# Mutations in a minibinder against an archaeal AAA+ ATPase domain-containing protein

A lysine projects from a helix near the C-terminus of the target sequence, placing a positive charge beside a stretch of isoleucines. The target is an archaeal AAA+ ATPase domain-containing protein, and the design is a 94-residue helical minibinder.

Target: MVPVKVAISGQPGTGKTKTVLRIAKMVEEKFSIGGFTTHPIEEDGEIVGYNLKDFITQEEELSASVRWDVKPKVPGRNPESTPLGIRLDAVNRIATASVQKAIEESDLILVDEVGKLVSESKEFSAVLKEALKCGKPMLITMHKRSRNPLLQSIRKRDDLRTLEVTPINSAILPSKAVNILKTGMV

Starting binder: MSFAARQILKFFLEMLKSPRYKEESAAARRNGKTREFNEMIAEQILYAVEDFRREDIRGFLAGSKEAVKDPKHTPDERAAMRAVIRALEEYLAQ

Predicted structure:
Amino acid sequence: MVPVKVAISGQPGTGKTKTVLRIAKMVEEKFSIGGFTTHPIEEDGEIVGYNLKDFITQEEELSASVRWDVKPKVPGRNPESTPLGIRLDAVNRIATASVQKAIEESDLILVDEVGKLVSESKEFSAVLKEALKCGKPMLITMHKRSRNPLLQSIRKRDDLRTLEVTPINSAILPSKAVNILKTGMV
Amino acid sequence: MSFAARQILKFFLEMLKSPRYKEESAAARRNGKTREFNEMIAEQILYAVEDFRREDIRGFLAGSKEAVKDPKHTPDERAAMRAVIRALEEYLAQ
């Protein structure tokens, strides 16, 4: 039997990261938690950067920026917004490394967010596949709609419960996720 | 009442006091959509609690029935609470 994995799904800006951080706080007494979180940097209502932050060490690194004319790129807030160049070495230093360490050392693996930013790294995609197979509970955030093959494969897993966050349920949804993480097995 | 039931009730009552709820509730009233709004609230709350043990859901229901009596709640808040109570009763009766 394997522990159930929980995915928090929602529209951009519904507070998926805030939700998973609240869940993490509620289970930290039971689970040592490793992995990373994603934090947008905003100016005048536009996303101009993304910081990735190691959950354990709190080390934070700018991993995408509108100021970087590099490929690959991740979209901004809207289709017409300036896309953000991705520095894959920064993705690997924080997201890939933190998940690798969590596979070895943590009870619960936190991946916020599985999306285009981190999936552009082949190294991250490989580590994520390892995390999904290692038999540990996971707490993941995902964009609600994506053609990304990695996200589609994750959504099909028998050991994954996807919870949709909305403005109305956001106050209670962490309690549902905590209950599933503490009691769920497949 | 279990710890889980108390936490669920606490978060539900906090949601009813939030600026976001108050703004959306007032908008629904202005547009003549209060019933639909409360039904949506009930659906979202039931979604959030449906995987808990039935004993915890019964505790949440009982707590909600007591909370709705508190005179500090507005008519709109009571209507939302009653919609949730009905949804929980239907769910538990299945």

All structures and binding effects are computed, not measured. Each round mutates the incumbent, the best binder so far, and mutations carry forward only when they improve on it.

## Round 1: Tyr47 to Gln, Val49 to Phe

Binder helix 3 receives glutamine in place of Tyr47 and phenylalanine in place of Val49. Tyr47 makes backbone-mediated hydrogen bonds with target Glu164 and Lys176, while Val49 grazes target Ile172. Calculations indicate that the pair strongly disfavors complex formation. No reliable pose emerges, so the lost tyrosine and the added bulk both remain possible causes.

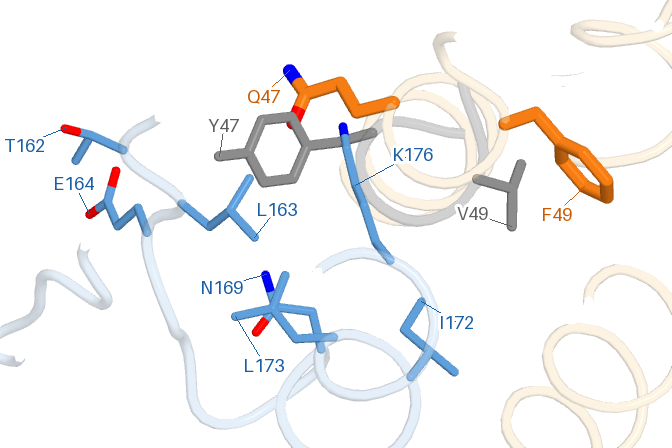
Glutamine in place of Tyr47 and phenylalanine in place of Val49 (old side chains gray, new orange), with target Glu164, Ile172 and Lys176 in blue. Each close-up shows one of several predicted models, with close polar atoms joined by dashes; the text goes by what most predictions agree on, which may be fewer bonds.

## Round 2: Phe52 to Asn

Asparagine in place of Phe52 alters a loop residue that rests against target Ser175, Lys176 and Asn179. Carrying it, the binder is impaired in predicted binding and cannot be placed with confidence. A small amide probably cannot cover the surface that the ring does.

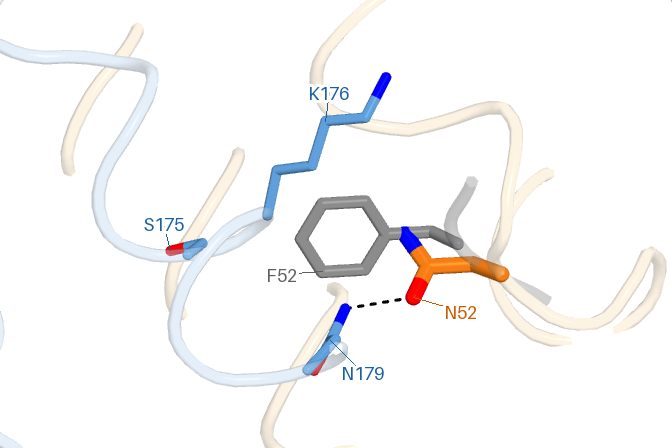
Asparagine in place of Phe52, with target Ser175, Lys176 and Asn179.

## Round 3: Asp51 to Trp

The same loop takes tryptophan in place of Asp51, which forms salt bridges with target Arg161 and Lys176. Introducing it is expected to lower binding. The pose is uncertain, but a neutral indole cannot form either ion pair, which likely explains the loss.

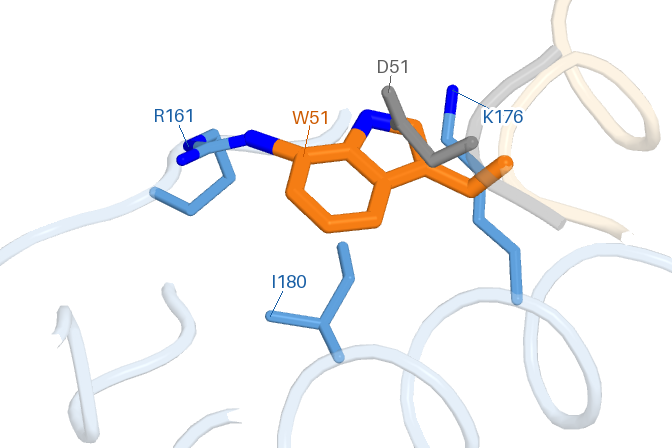
Tryptophan in place of Asp51, with target Arg161 and Lys176.

## Round 4: Gln44 to Glu, Tyr47 to Asp

Helix 3 takes glutamate in place of Gln44 and aspartate in place of Tyr47. Gln44 hydrogen-bonds to target Thr166 and Asn169, and Tyr47 to the backbone of target Glu164. Placed in the incumbent, the pair shifts computed binding unfavorably. No dependable pose results, though the new acids may be repelled by target Glu164.

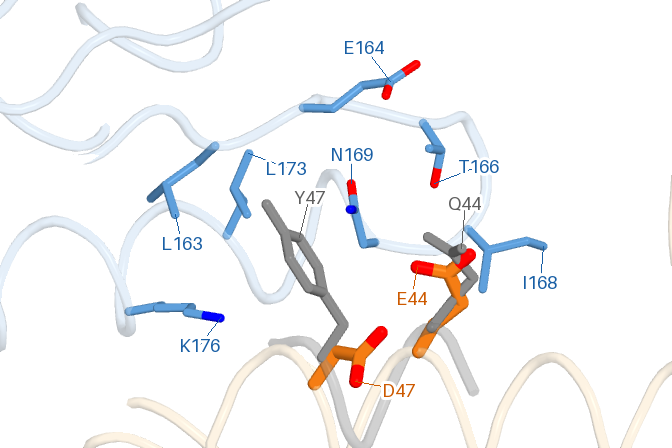
Glutamate in place of Gln44 and aspartate in place of Tyr47, with target Glu164, Thr166 and Asn169.

## Round 5: Arg20 to Ile, Ile45 to Arg

This round puts isoleucine in place of Arg20 in helix 2 and arginine in place of Ile45 in helix 3. The original residues lie against target Pro167 and Ile172, respectively. Together, the mutations appear to disfavor modelled binding greatly. The complex is unresolved; a charge beside nonpolar target Ile172 is a plausible cause, but is not tested alone.

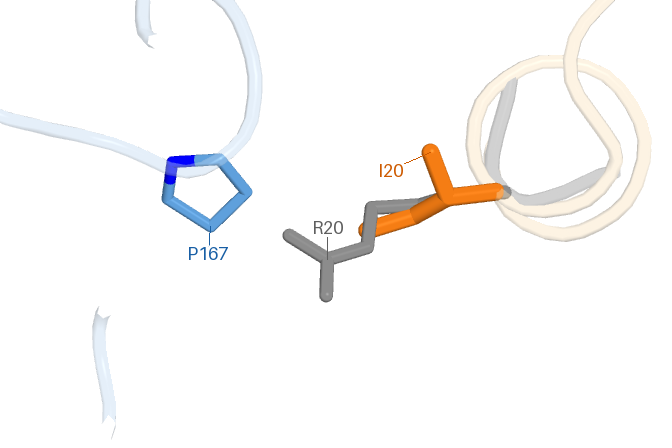
Isoleucine in place of Arg20, laid onto the earlier design's pose, with target Pro167.

## Round 6: Phe11 to Gly

Helix 1 receives glycine in place of Phe11, whose ring sits on target Ala171. Calculations indicate that this strongly favors complex formation, and the variant replaces the starting design as incumbent.

Gly11 only brushes target Arg22, Ala171 and Ile172, but its neighbours engage. Binder Gln7 meets target Met26, and binder Ile8 gains contact with target Ile172 and a backbone hydrogen bond to target Ser175. Binder Met40 and Gln44 release target Ile168, and Gln44 loses its bond to target Thr166. The ring probably holds helix 1 away from the surface, a cost that outweighs glycine's poor helix propensity.

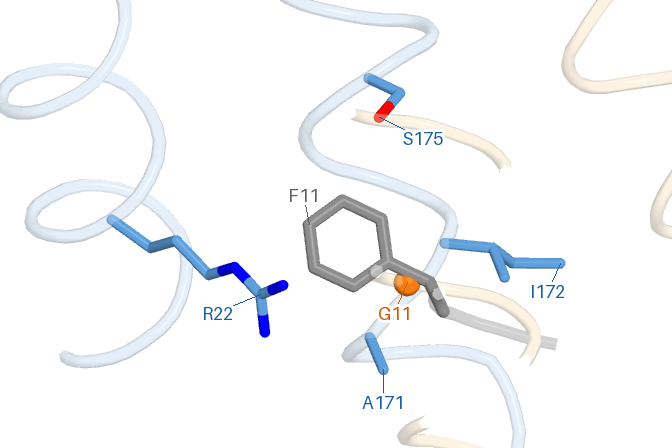
Glycine in place of Phe11, with target Arg22, Ala171 and Ile172.

## Round 7: Phe12 to Val, Met15 to Leu

Helix 1 takes valine in place of Phe12, which skims target Ile172, and leucine in place of Met15, which contacts target Ile168. Carrying both, the binder is severely impaired in predicted binding and has no reliable pose. The new residues remain nonpolar, so shape may matter here.

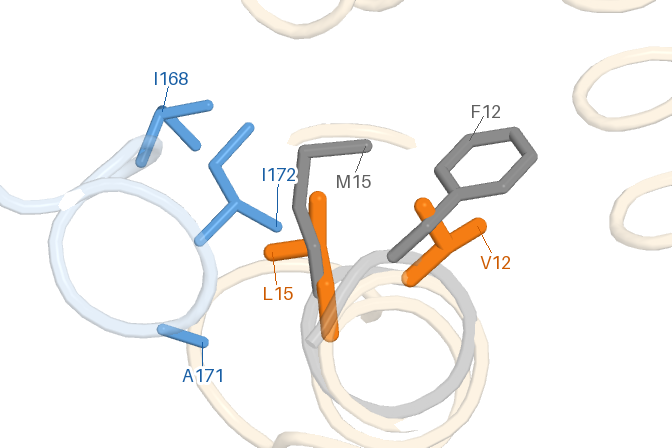
Valine in place of Phe12 and leucine in place of Met15, with target Ile168 and Ile172.

## Round 8: Phe3 to Glu

Glutamate in place of Phe3 changes the start of helix 1, where the ring leans on target Met26. Introducing it is predicted to lower binding. Glu3 finds no lasting partner, although binder Gln44 gains a hydrogen bond to target Asn169. A carboxylate presumably suits the nonpolar methionine less well than a ring does.

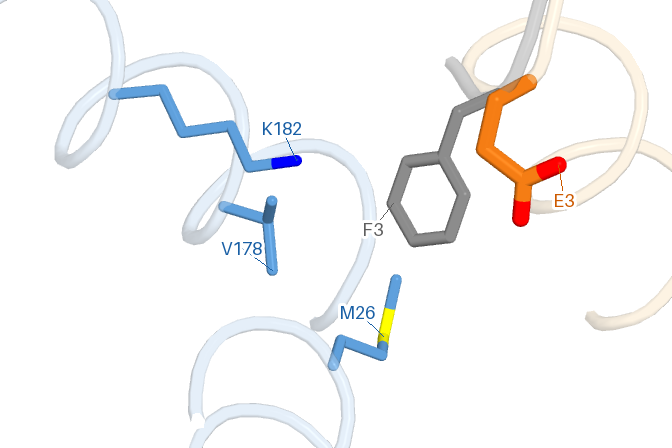
Glutamate in place of Phe3, with target Met26, Val178 and Lys182.

## Round 9: Ile8 to Leu, Arg20 to Ala

The binder receives leucine in place of Ile8, which contacts target Ile172 and Ser175, and alanine in place of Arg20, which contacts target Pro167 and Ile168. Placed in the incumbent, the pair shifts computed binding favorably, and both mutations are retained.

Each position keeps its packing partners, though Leu8 lacks the backbone bond to target Ser175. Binder Met15 and Ala48 now reach target Ile172, and binder Gln44 bonds to target Asn169. Leucine and alanine both suit helices and may let these settle more closely, but neither can be credited separately.

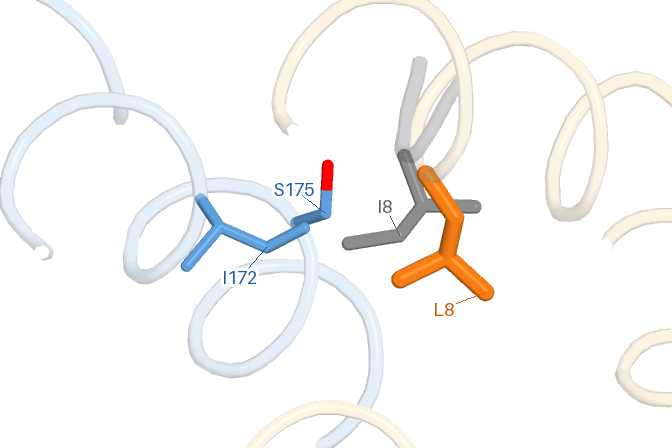
Leucine in place of Ile8, with target Ile172 and Ser175.

## Round 10: Met15 to Arg, Ile45 to Val

Arginine in place of Met15 accompanies valine in place of Ile45. Met15 spans target Ile168 and Ile172, and Ile45 lightly touches the latter. Together, the mutations appear to disfavor modelled binding strongly. The pose is undetermined, though burying a charge between two isoleucines would likely be costly.

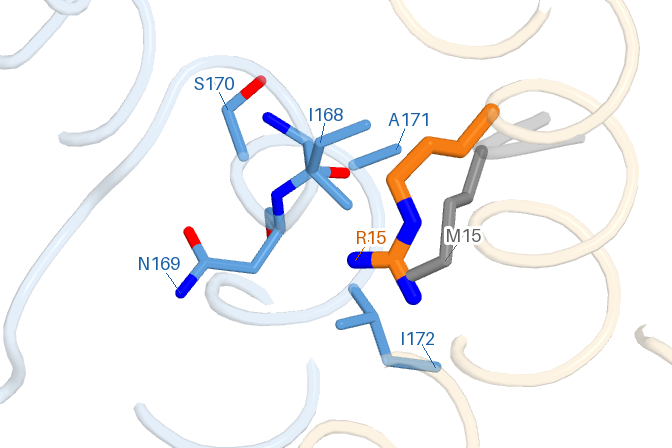
Arginine in place of Met15, laid onto the earlier design's pose, with target Ile168 and Ile172.

## Round 11: Glu24 to Ile

Helix 2 takes isoleucine in place of Glu24, which rests on target Ile168. Calculations indicate that this is roughly neutral toward complex formation, so the incumbent stands. Ile24 keeps the contact while binder Ala20 loses its own with the same residue, perhaps cancelling any benefit.

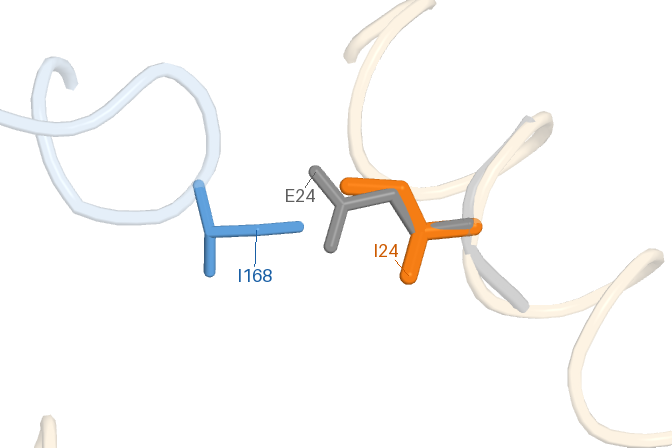
Isoleucine in place of Glu24, with target Ile168.

## Round 12: Gly11 to Val

Valine in place of Gly11 adds a side chain where the binder just reaches target Ala171 and Ile172. Carrying it, the binder is impaired in predicted binding.

Val11 presses against target Ile172, and binder Met15, Gln44 and Tyr47 gain contacts. However, binder Gln7 loses target Met26, and both Gln7 and Leu8 lose contacts with target Ser175. Like phenylalanine, valine probably props the start of helix 1 away from the target.

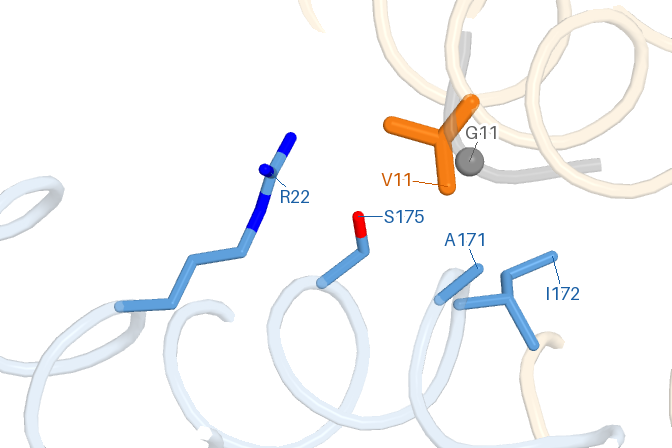
Valine in place of Gly11, with target Ala171, Ile172 and Ser175.

## Round 13: Ile45 to His, Glu50 to Pro

Helix 3 receives histidine in place of Ile45, which grazes target Ile172, and proline in place of Glu50, which pairs with target Lys176. Introducing both is expected to lower binding sharply. No trustworthy pose is obtained. Proline removes a charge and may distort the helix, while histidine may fit a nonpolar position poorly.

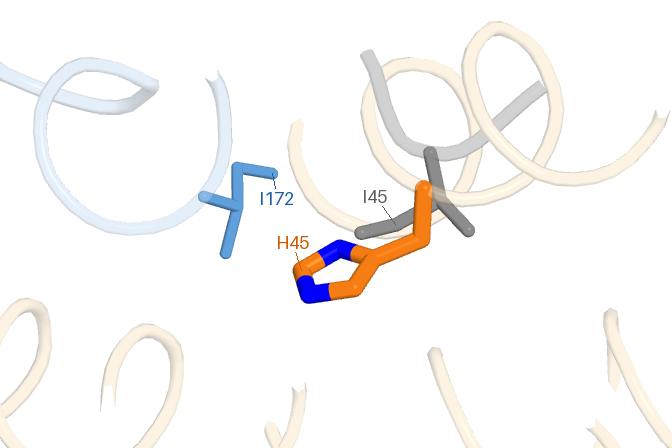
Histidine in place of Ile45, with target Ile172.

## Round 14: Glu50 to Trp, Asp51 to Gln

This round puts tryptophan in place of Glu50 and glutamine in place of Asp51. Both acids pair with target Lys176, and Asp51 also engages target Arg161 and Asn179. Placed in the incumbent, the mutations shift computed binding unfavorably.

Trp50 merely brushes target Lys176, Gln51 lies against target Met185, and binder Leu8 loses target Ile172. The missing salt bridges are the likeliest cause.

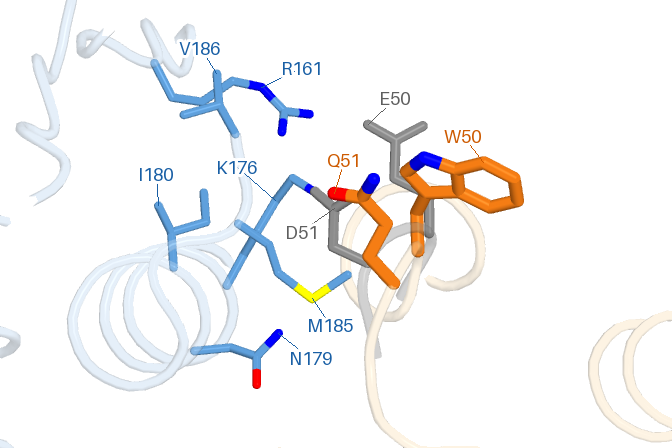
Tryptophan in place of Glu50 and glutamine in place of Asp51, with target Arg161, Lys176 and Met185.

## Round 15: Ala4 to Leu

Helix 1 takes leucine in place of Ala4, which has no consistent target contact. Taken on its own, the mutation appears to favor modelled binding, and it is kept.

Leu4 reaches target Ser175, Val178 and Asn179, and binder Phe3 regains target Met26. Binder Gln7 loses its backbone bond to target Ser175, while binder Met15 and Ala48 release target Ile172. The longer side chain probably covers enough unused surface to outweigh these losses.

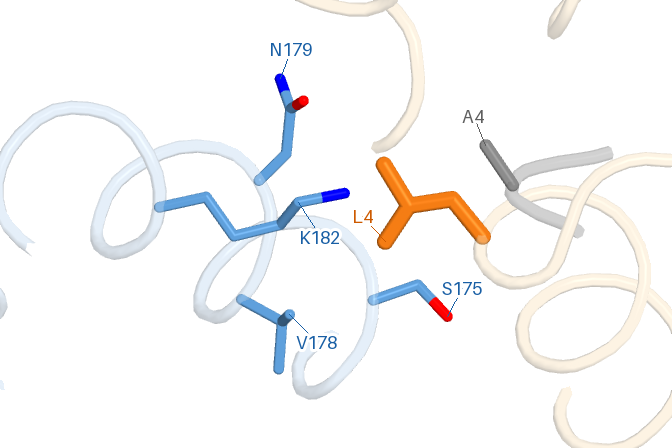
Leucine in place of Ala4, with target Ser175, Val178 and Asn179.

## The resulting design and the target's preferences

The best design overall carries Leu4, Leu8, Gly11 and Ala20. Its interface is confidently modelled, and its predicted binding is far better than that of the start.

Final binder: MSFLARQLLKGFLEMLKSPAYKEESAAARRNGKTREFNEMIAEQILYAVEDFRREDIRGFLAGSKEAVKDPKHTPDERAAMRAVIRALEEYLAQ

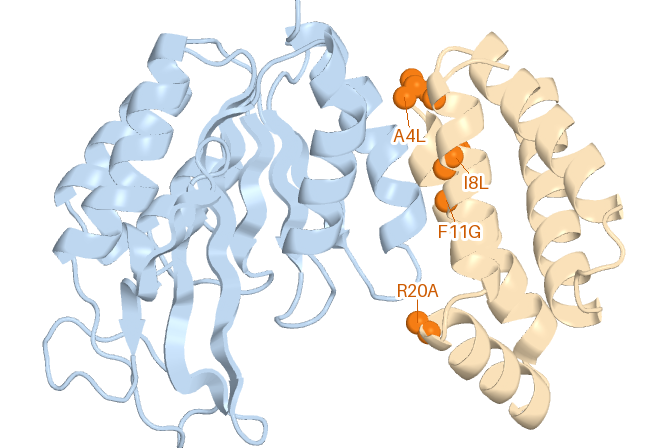
The whole final complex, with the target pale blue, the binder pale orange and side chains that differ from the start as orange spheres.

The predictions favor a binder whose first helix lies close to the target: nonpolar Phe3 against target Met26, leucines at positions 4 and 8 around target Ser175, and glycine at 11 opposite target Ala171. They also favor acids at 50 and 51 facing target Arg161 and Lys176, with the ring of binder Phe52 alongside. Binder Met15, Ala20 and Ile45 cover target Pro167, Ile168 and Ile172, while Gln44 and Tyr47 supply hydrogen bonds. Support for these last five, and for positions 8 and 50, comes only from paired mutations. Position 24 accepts glutamate or isoleucine.

The predictions disfavor bulk at position 11, loss of the acid at 51 and polar replacements for the rings at 3 and 52. Less certainly, they also disfavor charges facing the target's isoleucines and proline in helix 3.